The nanobody covered a patch of a DUF429 domain-containing protein from Microbacteriaceae formed by two short strands and the tryptophan-bearing loop between them, together with a glutamate on a separate loop. All structures and effects described here were predicted by computation and judged at the binding interface, and none was measured.

Target: MIDDDSAALHGQVRAWAEGSNPLAAAVELLIRSGLVYAGAPWVKTDHAWQTSAVDFDRLGYENGALSGGEQRVARIASSLGQGVPVDLREDVAGLDLEHTRLVLAAVAHAAGLGEPGTTIQTIDGVPTIVPRDALASWPNE

Starting nanobody: EVQLVESGGGLVQTGDSLRLSCAASGSGFERSTAAWFRQAPGKQRELVARVSSLLRTVYADFAKVRFTISRDTAKQTVYLQMSSLRPEDTAVYYCAVMIDMISYWGQGTQVTVSS

In silico complex, binder last:
Amino acid sequence: MIDDDSAALHGQVRAWAEGSNPLAAAVELLIRSGLVYAGAPWVKTDHAWQTSAVDFDRLGYENGALSGGEQRVARIASSLGQGVPVDLREDVAGLDLEHTRLVLAAVAHAAGLGEPGTTIQTIDGVPTIVPRDALASWPNE
Amino acid sequence: EVQLVESGGGLVQTGDSLRLSCAASGSGFERSTAAWFRQAPGKQRELVARVSSLLRTVYADFAKVRFTISRDTAKQTVYLQMSSLRPEDTAVYYCAVMIDMISYWGQGTQVTVSS
Repeated sequence: MIDDDSAALHGQVRAWAEGSNPLAAAVELLIRSGLVYAGAPWVKTDHAWQTSAVDFDRLGYENGALSGGEQRVARIASSLGQGVPVDLREDVAGLDLEHTRLVLAAVAHAAGLGEPGTTIQTIDGVPTIVPRDALASWPNE
Repeated sequence: EVQLVESGGGLVQTGDSLRLSCAASGSGFERSTAAWFRQAPGKQRELVARVSSLLRTVYADFAKVRFTISRDTAKQTVYLQMSSLRPEDTAVYYCAVMIDMISYWGQGTQVTVSS
């Protein structure tokens, strides 16, 4: 059962991440992977400001209780959110189906390609604005 | 490190308007979320309004209609425009900024609203 405290926390972290495509993608990947919850060592909440954020340093250091799959997601999210190097051979190859779908969506959103938009194609020598589909979308949407 | 100095407080009458200013010095203001808080005697400090570096605002319910927060990044300044002031708005008003989840606070400016 998802309670109101979890929804409020997720909304605060999403709002904190606005303005940076890679940070917003990292945060959404963590939320959808179940890694943003009250009491997590890498989640900081300031009740006076009504804001919450992810501490990517603590996510990288204090993730020992996470499963191997969750640790892979955490490393990928830290790379998107804070620019920490990640070994894709190690971390992508070990993902299950559901985490792989989330990581693909996160990469697309980090690149600014997670929403439908427009692009320029040269048609018969003329630059032309044409529509473009989203490269990947978050699952269940 | 950021230092904050509030100004613009004082004694006013019910119904008056007042504009509070907060001058920031130091680095990082452009990345900050800025806020005004207030504390009445015997009460907990409460958020009045905040404004992000993307100019997104959040207001307390009591402030939504009567108060406006704004910022000028070039001047490193945060403002609170208060209108239709009431005696219950009497409090010390604090400017604050948050950078990388670390809060920096001014010393406060008194606003007193008489009947």

Numbering runs sequentially along each chain, with no antibody scheme. At the start, the target's Trp49 lay against the binder's Thr33 and Ala35 (CDR1), Phe37 (framework), and Ala96 and Met98 (CDR3). Each design was made from the incumbent, the best design so far, and compared with it.

R56H/M98N was predicted to bind far worse than the starting design. The binder's Arg56 (CDR2) had formed a salt bridge with the target's Glu18, and its Met98 had packed against target residues Asp46, Trp49 and Thr51. Histidine is mostly uncharged and asparagine is short and polar, so both interactions may have suffered, but no reliable pose emerged to show this.

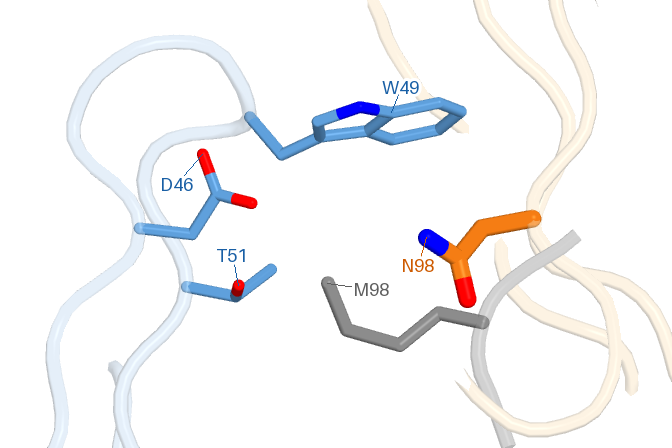
M98N near the target's Asp46, Trp49 and Thr51, with the old side chain in gray, the new one in orange and target residues in blue. These views use one predicted model apiece and draw its polar contacts as dashes; a bond that most other predictions lack is treated as absent in the text.

A34P/S103I was expected to hurt greatly. The binder's Ala34 (CDR1) had only grazed the target's Trp49, whereas its Ser103 (CDR3) had hydrogen-bonded to that residue. Isoleucine has no hydroxyl for such a bond, and proline could have distorted the nanobody's backbone. The complex could not be modelled with confidence.

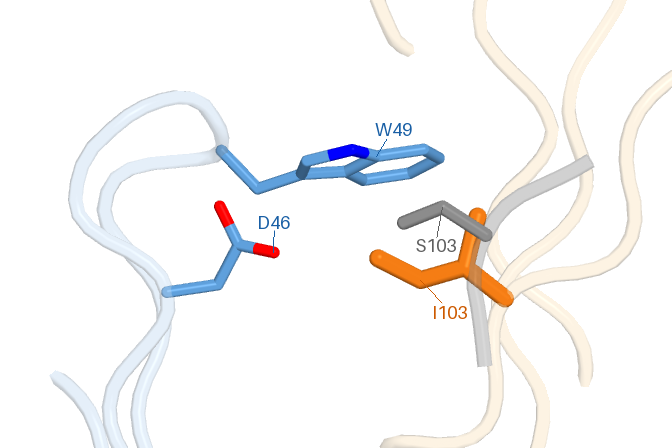
S103I beside the target's Asp46 and Trp49.

T33N/R56F was predicted to bind worse. On the binder, Asn33 still packed against the target's Trp49, but Phe56 merely rested on the target's Glu18 where arginine had paired with its charge. The binder's Leu54 (CDR2) also shifted from Glu18 to the adjacent Gly19. The lost salt bridge was the most visible candidate for the decline.

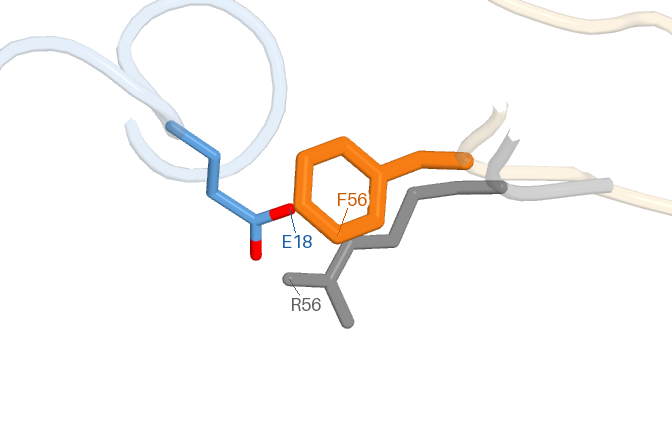
R56F with the target's Glu18.

With T33F/M101L, predicted binding was about unchanged. The binder's Phe33 kept its contact with the target's Trp49 and also reached Ala15, Trp16 and Thr51. In CDR3, Met101 had lain on target residues Lys44, Thr51 and Ala53, whereas Leu101 met Val54 and Asp55 instead. New hydrogen bonds joined the binder's Ser52 to the target's Glu18, and the backbone of the binder's Asp100 to the target's Trp16. Gains and losses may have cancelled, and neither replacement was kept.

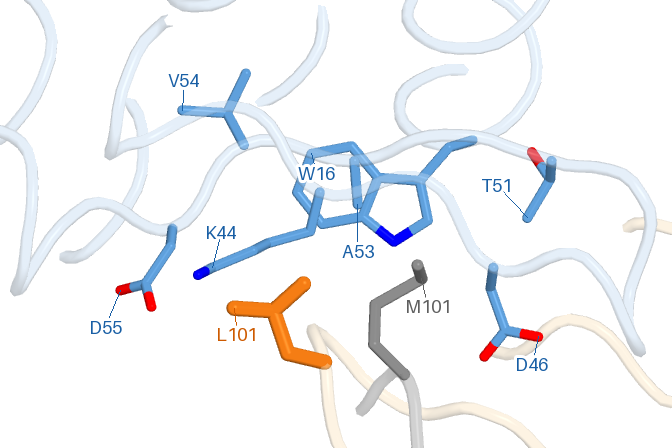
M101L among the target's Trp16, Lys44, Asp46, Thr51, Ala53, Val54 and Asp55.

L54F/M98F was expected to hurt severely, and it gave no dependable pose. The binder's Leu54 had packed on the target's Glu18, and its flexible Met98 had fitted among the target's Asp46, Trp49 and Thr51. A rigid aromatic ring may have been too bulky at either site.

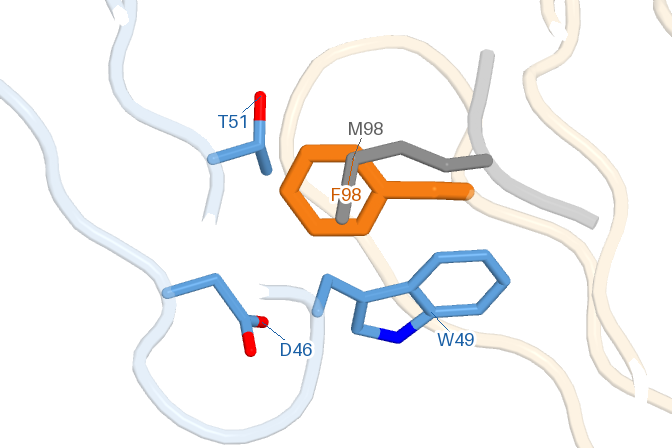
M98F with the target's Asp46, Trp49 and Thr51.

R31K/L55G was expected to make little difference. Neither binder position, 31 in CDR1 or 55 in CDR2, touched the target consistently before or after, which probably explained why even removing the leucine side chain was tolerated.

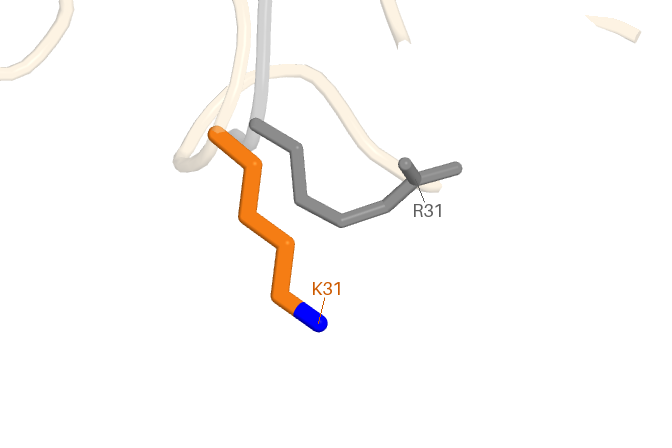
R31K, with no target residue near enough to be drawn.

T33A/V97T was predicted to bind about as well as the incumbent. Shortening the binder's Thr33 to alanine left only a slight contact with the target's Trp49, and position 97 (CDR3) just brushed that residue as either valine or threonine. The packing of Thr33 therefore seemed dispensable.

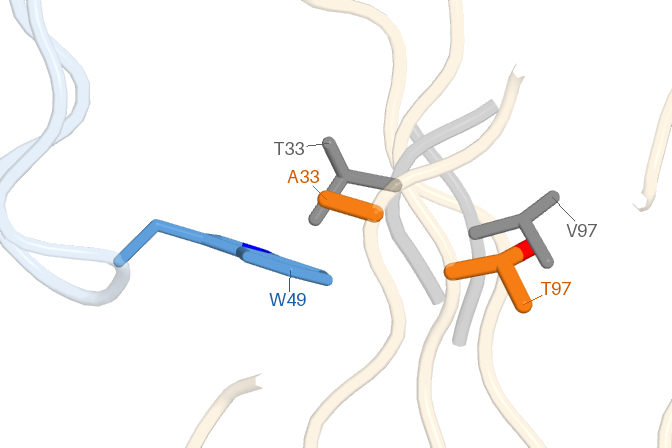
T33A and V97T near the target's Trp49.

A34V/L55G likewise left predicted binding essentially level. The binder's Val34 grazed the target's Trp49 as alanine had, and Gly55 again made no lasting contact. The starting sequence remained the incumbent.

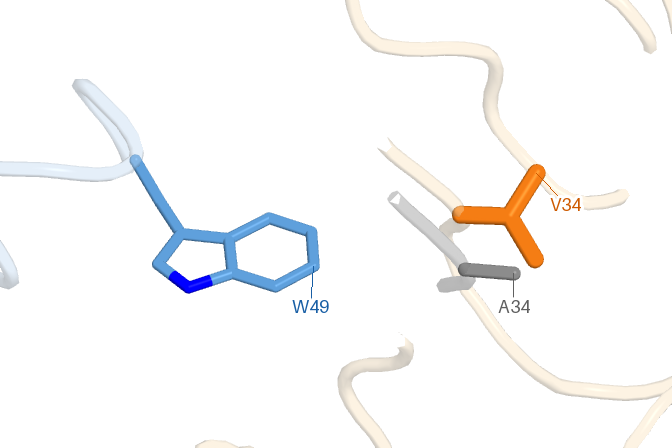
A34V and the target's Trp49.

T33V/A35V was predicted to bind far worse, and no trustworthy pose was obtained. Both original binder residues had packed against the target's Trp49. Since designs with alanine or phenylalanine at position 33 had held level, suspicion fell on Val35, whose branched side chain may have crowded the space needed by the tryptophan ring.

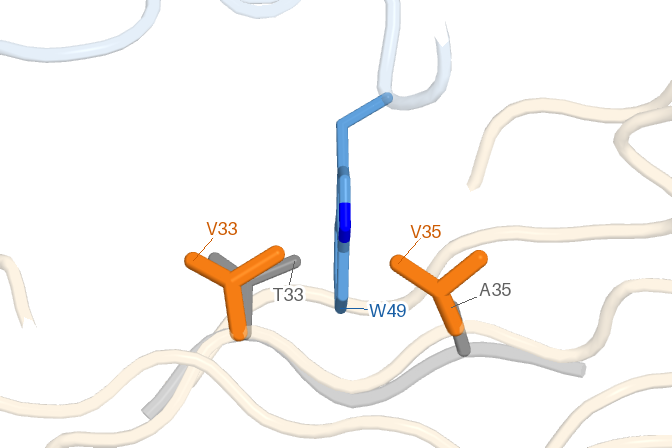
T33V and A35V beside the target's Trp49, with the variant laid onto the earlier design's pose.

R50F/S103R was expected to hurt badly. The binder's Arg50 (CDR2) had hydrogen-bonded to the backbone of the target's Trp49 and Gln50, which a phenylalanine side chain cannot do. Arginine at 103 also put a long, charged group where a small serine had bonded to Trp49. Without a confident model, the two effects could not be separated.

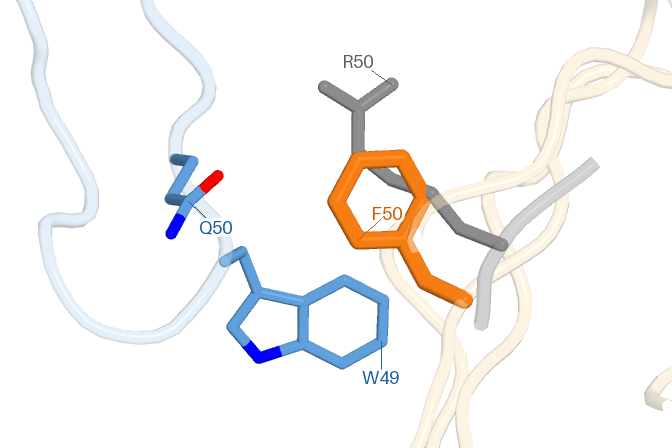
R50F next to the target's Trp49 and Gln50.

For L54P/S103T, predicted binding was again far worse and the pose uncertain. Proline replaced the binder leucine that lay on the target's Glu18 and may have reshaped CDR2. Threonine retained the hydroxyl of Ser103, so any harm at that position would more plausibly have come from its added methyl group near the target's Trp49.

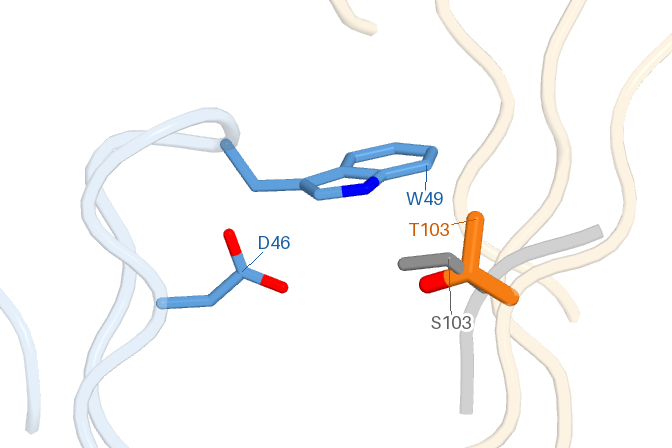
S103T with the target's Asp46 and Trp49.

M98Q/M101F was predicted to bind better and became the incumbent. The binder's Gln98 still packed on the target's Trp49, but now hydrogen-bonded to Asp46 and Thr51, which methionine had only touched. Glutamine has a similar reach and ends in an amide suited to these polar partners. The binder's Phe101 kept the contacts with target residues Lys44, Thr51 and Ala53 and added Thr45, Asp46 and Ser52, spreading over both strands. The binder's Arg50 also gained packing on the target's Thr51. Either replacement could have contributed, and both were carried forward.

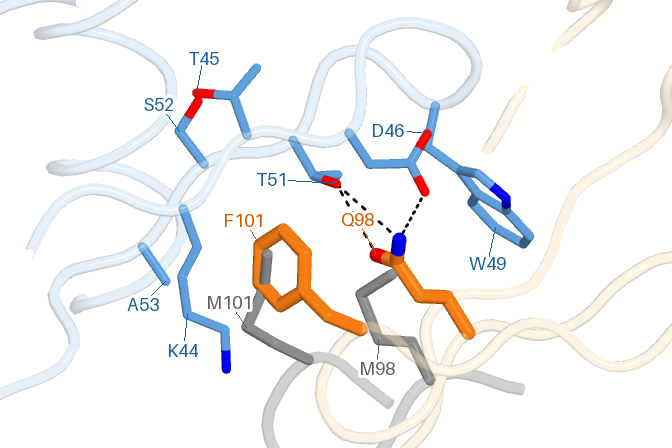
M98Q and M101F against the target's Lys44, Thr45, Asp46, Trp49, Thr51, Ser52 and Ala53.

R56E/F101L was predicted to bind far worse than this new incumbent. The binder's Glu56 placed a negative charge close to the target's Glu18, turning a salt bridge into a likely repulsion. Its Leu101 reached only Lys44 and Ala53 of the target, giving up much of the strand surface that the ring had covered.

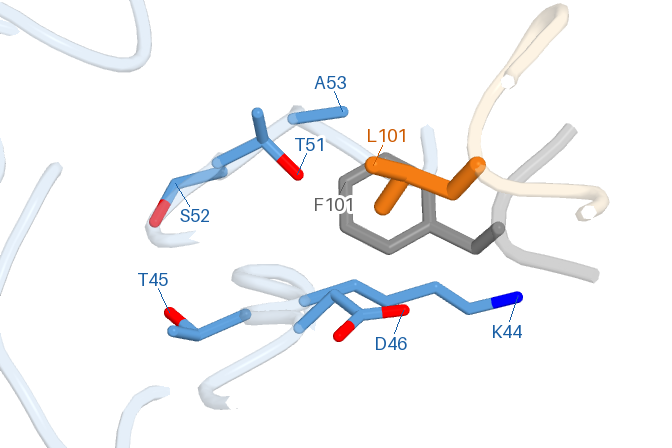
F101L over the target's Lys44, Thr45, Asp46, Thr51, Ser52 and Ala53.

A35V/R56Q was expected to hurt greatly, and the binder could not be placed with confidence. Its Gln56 lacked the charge to pair with the target's Glu18. Val35 had now appeared in two heavily penalized designs, consistent with little room beside the target's Trp49, although it was never tested alone.

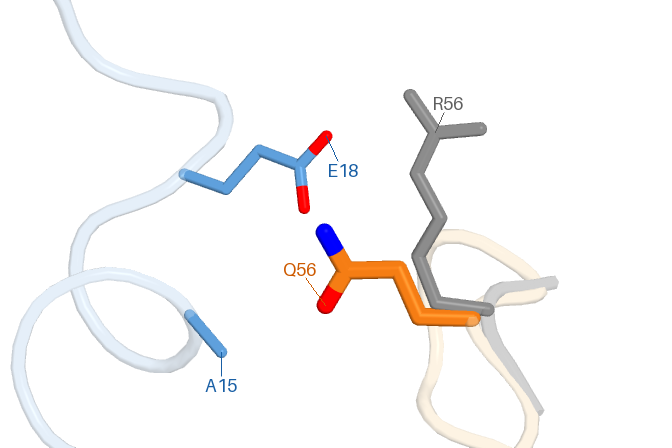
R56Q near the target's Ala15 and Glu18, with the variant laid onto the earlier design's pose.

Q98K/F101M was predicted to bind much worse. The binder's Lys98 formed a salt bridge with the target's Asp46 and still packed on Trp49, but lost the hydrogen bond to Thr51. Its Met101 touched only the target's Lys44. The new charge pair apparently did not make up for the lost hydrogen bonding and strand coverage.

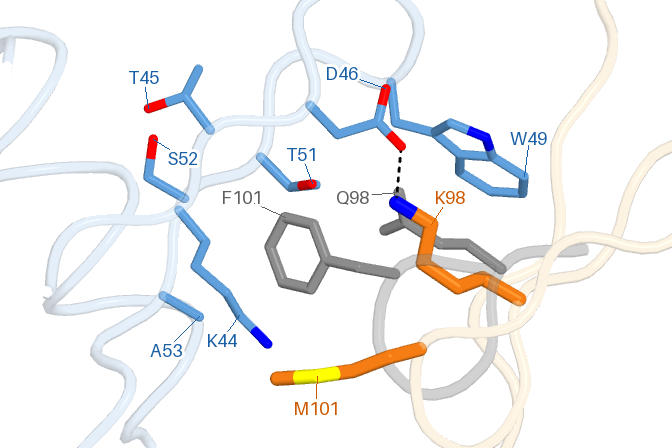
Q98K and F101M with the target's Lys44, Thr45, Asp46, Trp49, Thr51, Ser52 and Ala53.

T33I/R50K was expected to help, and both replacements entered the incumbent. The binder's Ile33 packed on the target's Trp49 as threonine had, with a more hydrophobic side chain. Its Lys50 preserved the hydrogen bonds to the backbone of the target's Trp49 and Gln50, while losing arginine's packing on Trp49 and Thr51. A better nonpolar match to the tryptophan was possible, but the contacts did not clearly explain the gain.

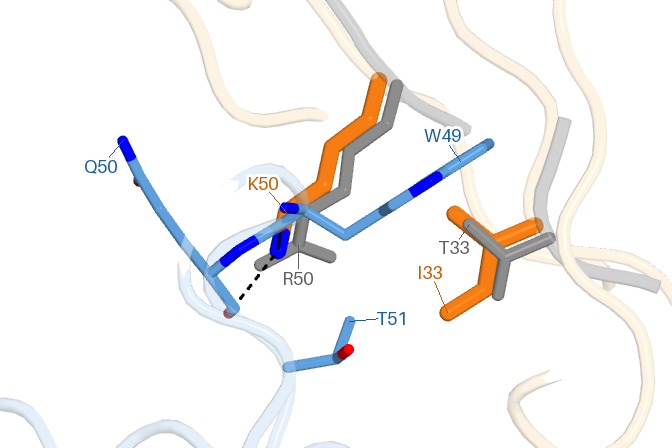
T33I and R50K around the target's Trp49, Gln50 and Thr51.

I33K/R56L was predicted to bind far worse. The binder's Lys33 packed on the target's Trp49 and Thr51, and bringing a charge so near the aromatic ring without an acidic partner may have been costly. Arg56 had only grazed the target's Glu18 in this incumbent, as Leu56 now did, so a broken salt bridge could not account for the result.

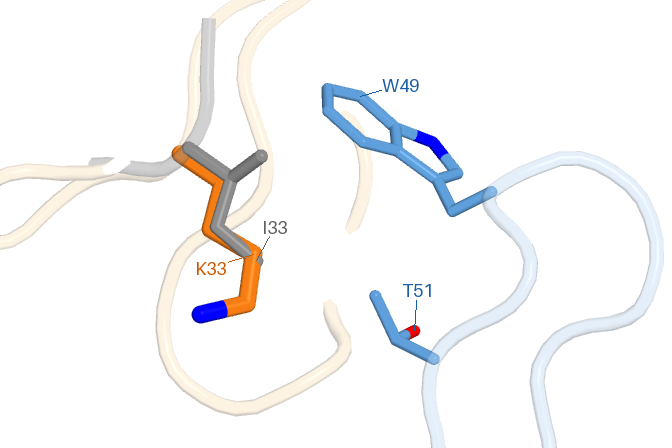
I33K beside the target's Trp49 and Thr51.

The best design overall carried T33I/R50K/M98Q/M101F. It had a confidently modelled interface and was predicted to bind far better than the start.

Final nanobody: EVQLVESGGGLVQTGDSLRLSCAASGSGFERSIAAWFRQAPGKQRELVAKVSSLLRTVYADFAKVRFTISRDTAKQTVYLQMSSLRPEDTAVYYCAVQIDFISYWGQGTQVTVSS

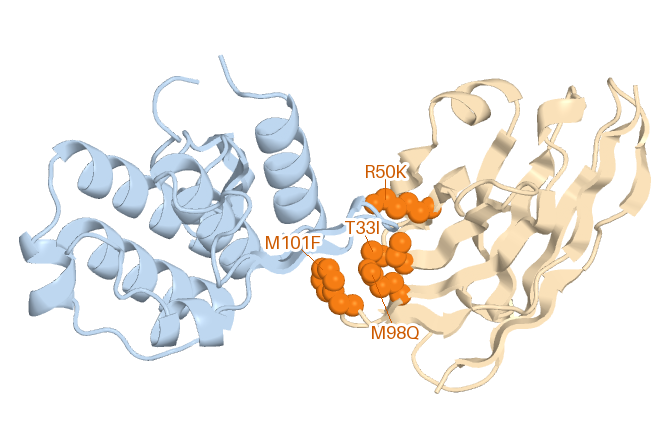
The final complex, with the target in pale blue, the binder in pale orange and side chains that differ from the start as orange spheres.

The predictions favored a binder that enclosed the target's Trp49, using small alanines at 35 and 96, the ring of Phe37, a hydrogen bond from Ser103 and an uncharged residue at 33, isoleucine in the best design. They also favored a lysine or arginine at binder position 50 to bond with the target's loop backbone, a glutamine at 98 to bridge the target's Asp46 and Thr51, and a phenylalanine at 101 to cover both strands. The binder's Leu47 and Leu54 supplied packing on the target's Gln50 and Glu18, respectively, while binder positions 31 and 55 appeared tolerant.

Because replacements came in pairs, the cautions were less certain for any single binder position. The predictions disfavored designs with more bulk at 35 or 103, lysine at 33 or 98, asparagine or phenylalanine at 98, a smaller side chain in place of Phe101, or proline at 34 or 54. Every design that replaced Arg56 also fared worse, even after its salt bridge had faded, so the predictions favored keeping it and avoiding a negative charge opposite the target's Glu18.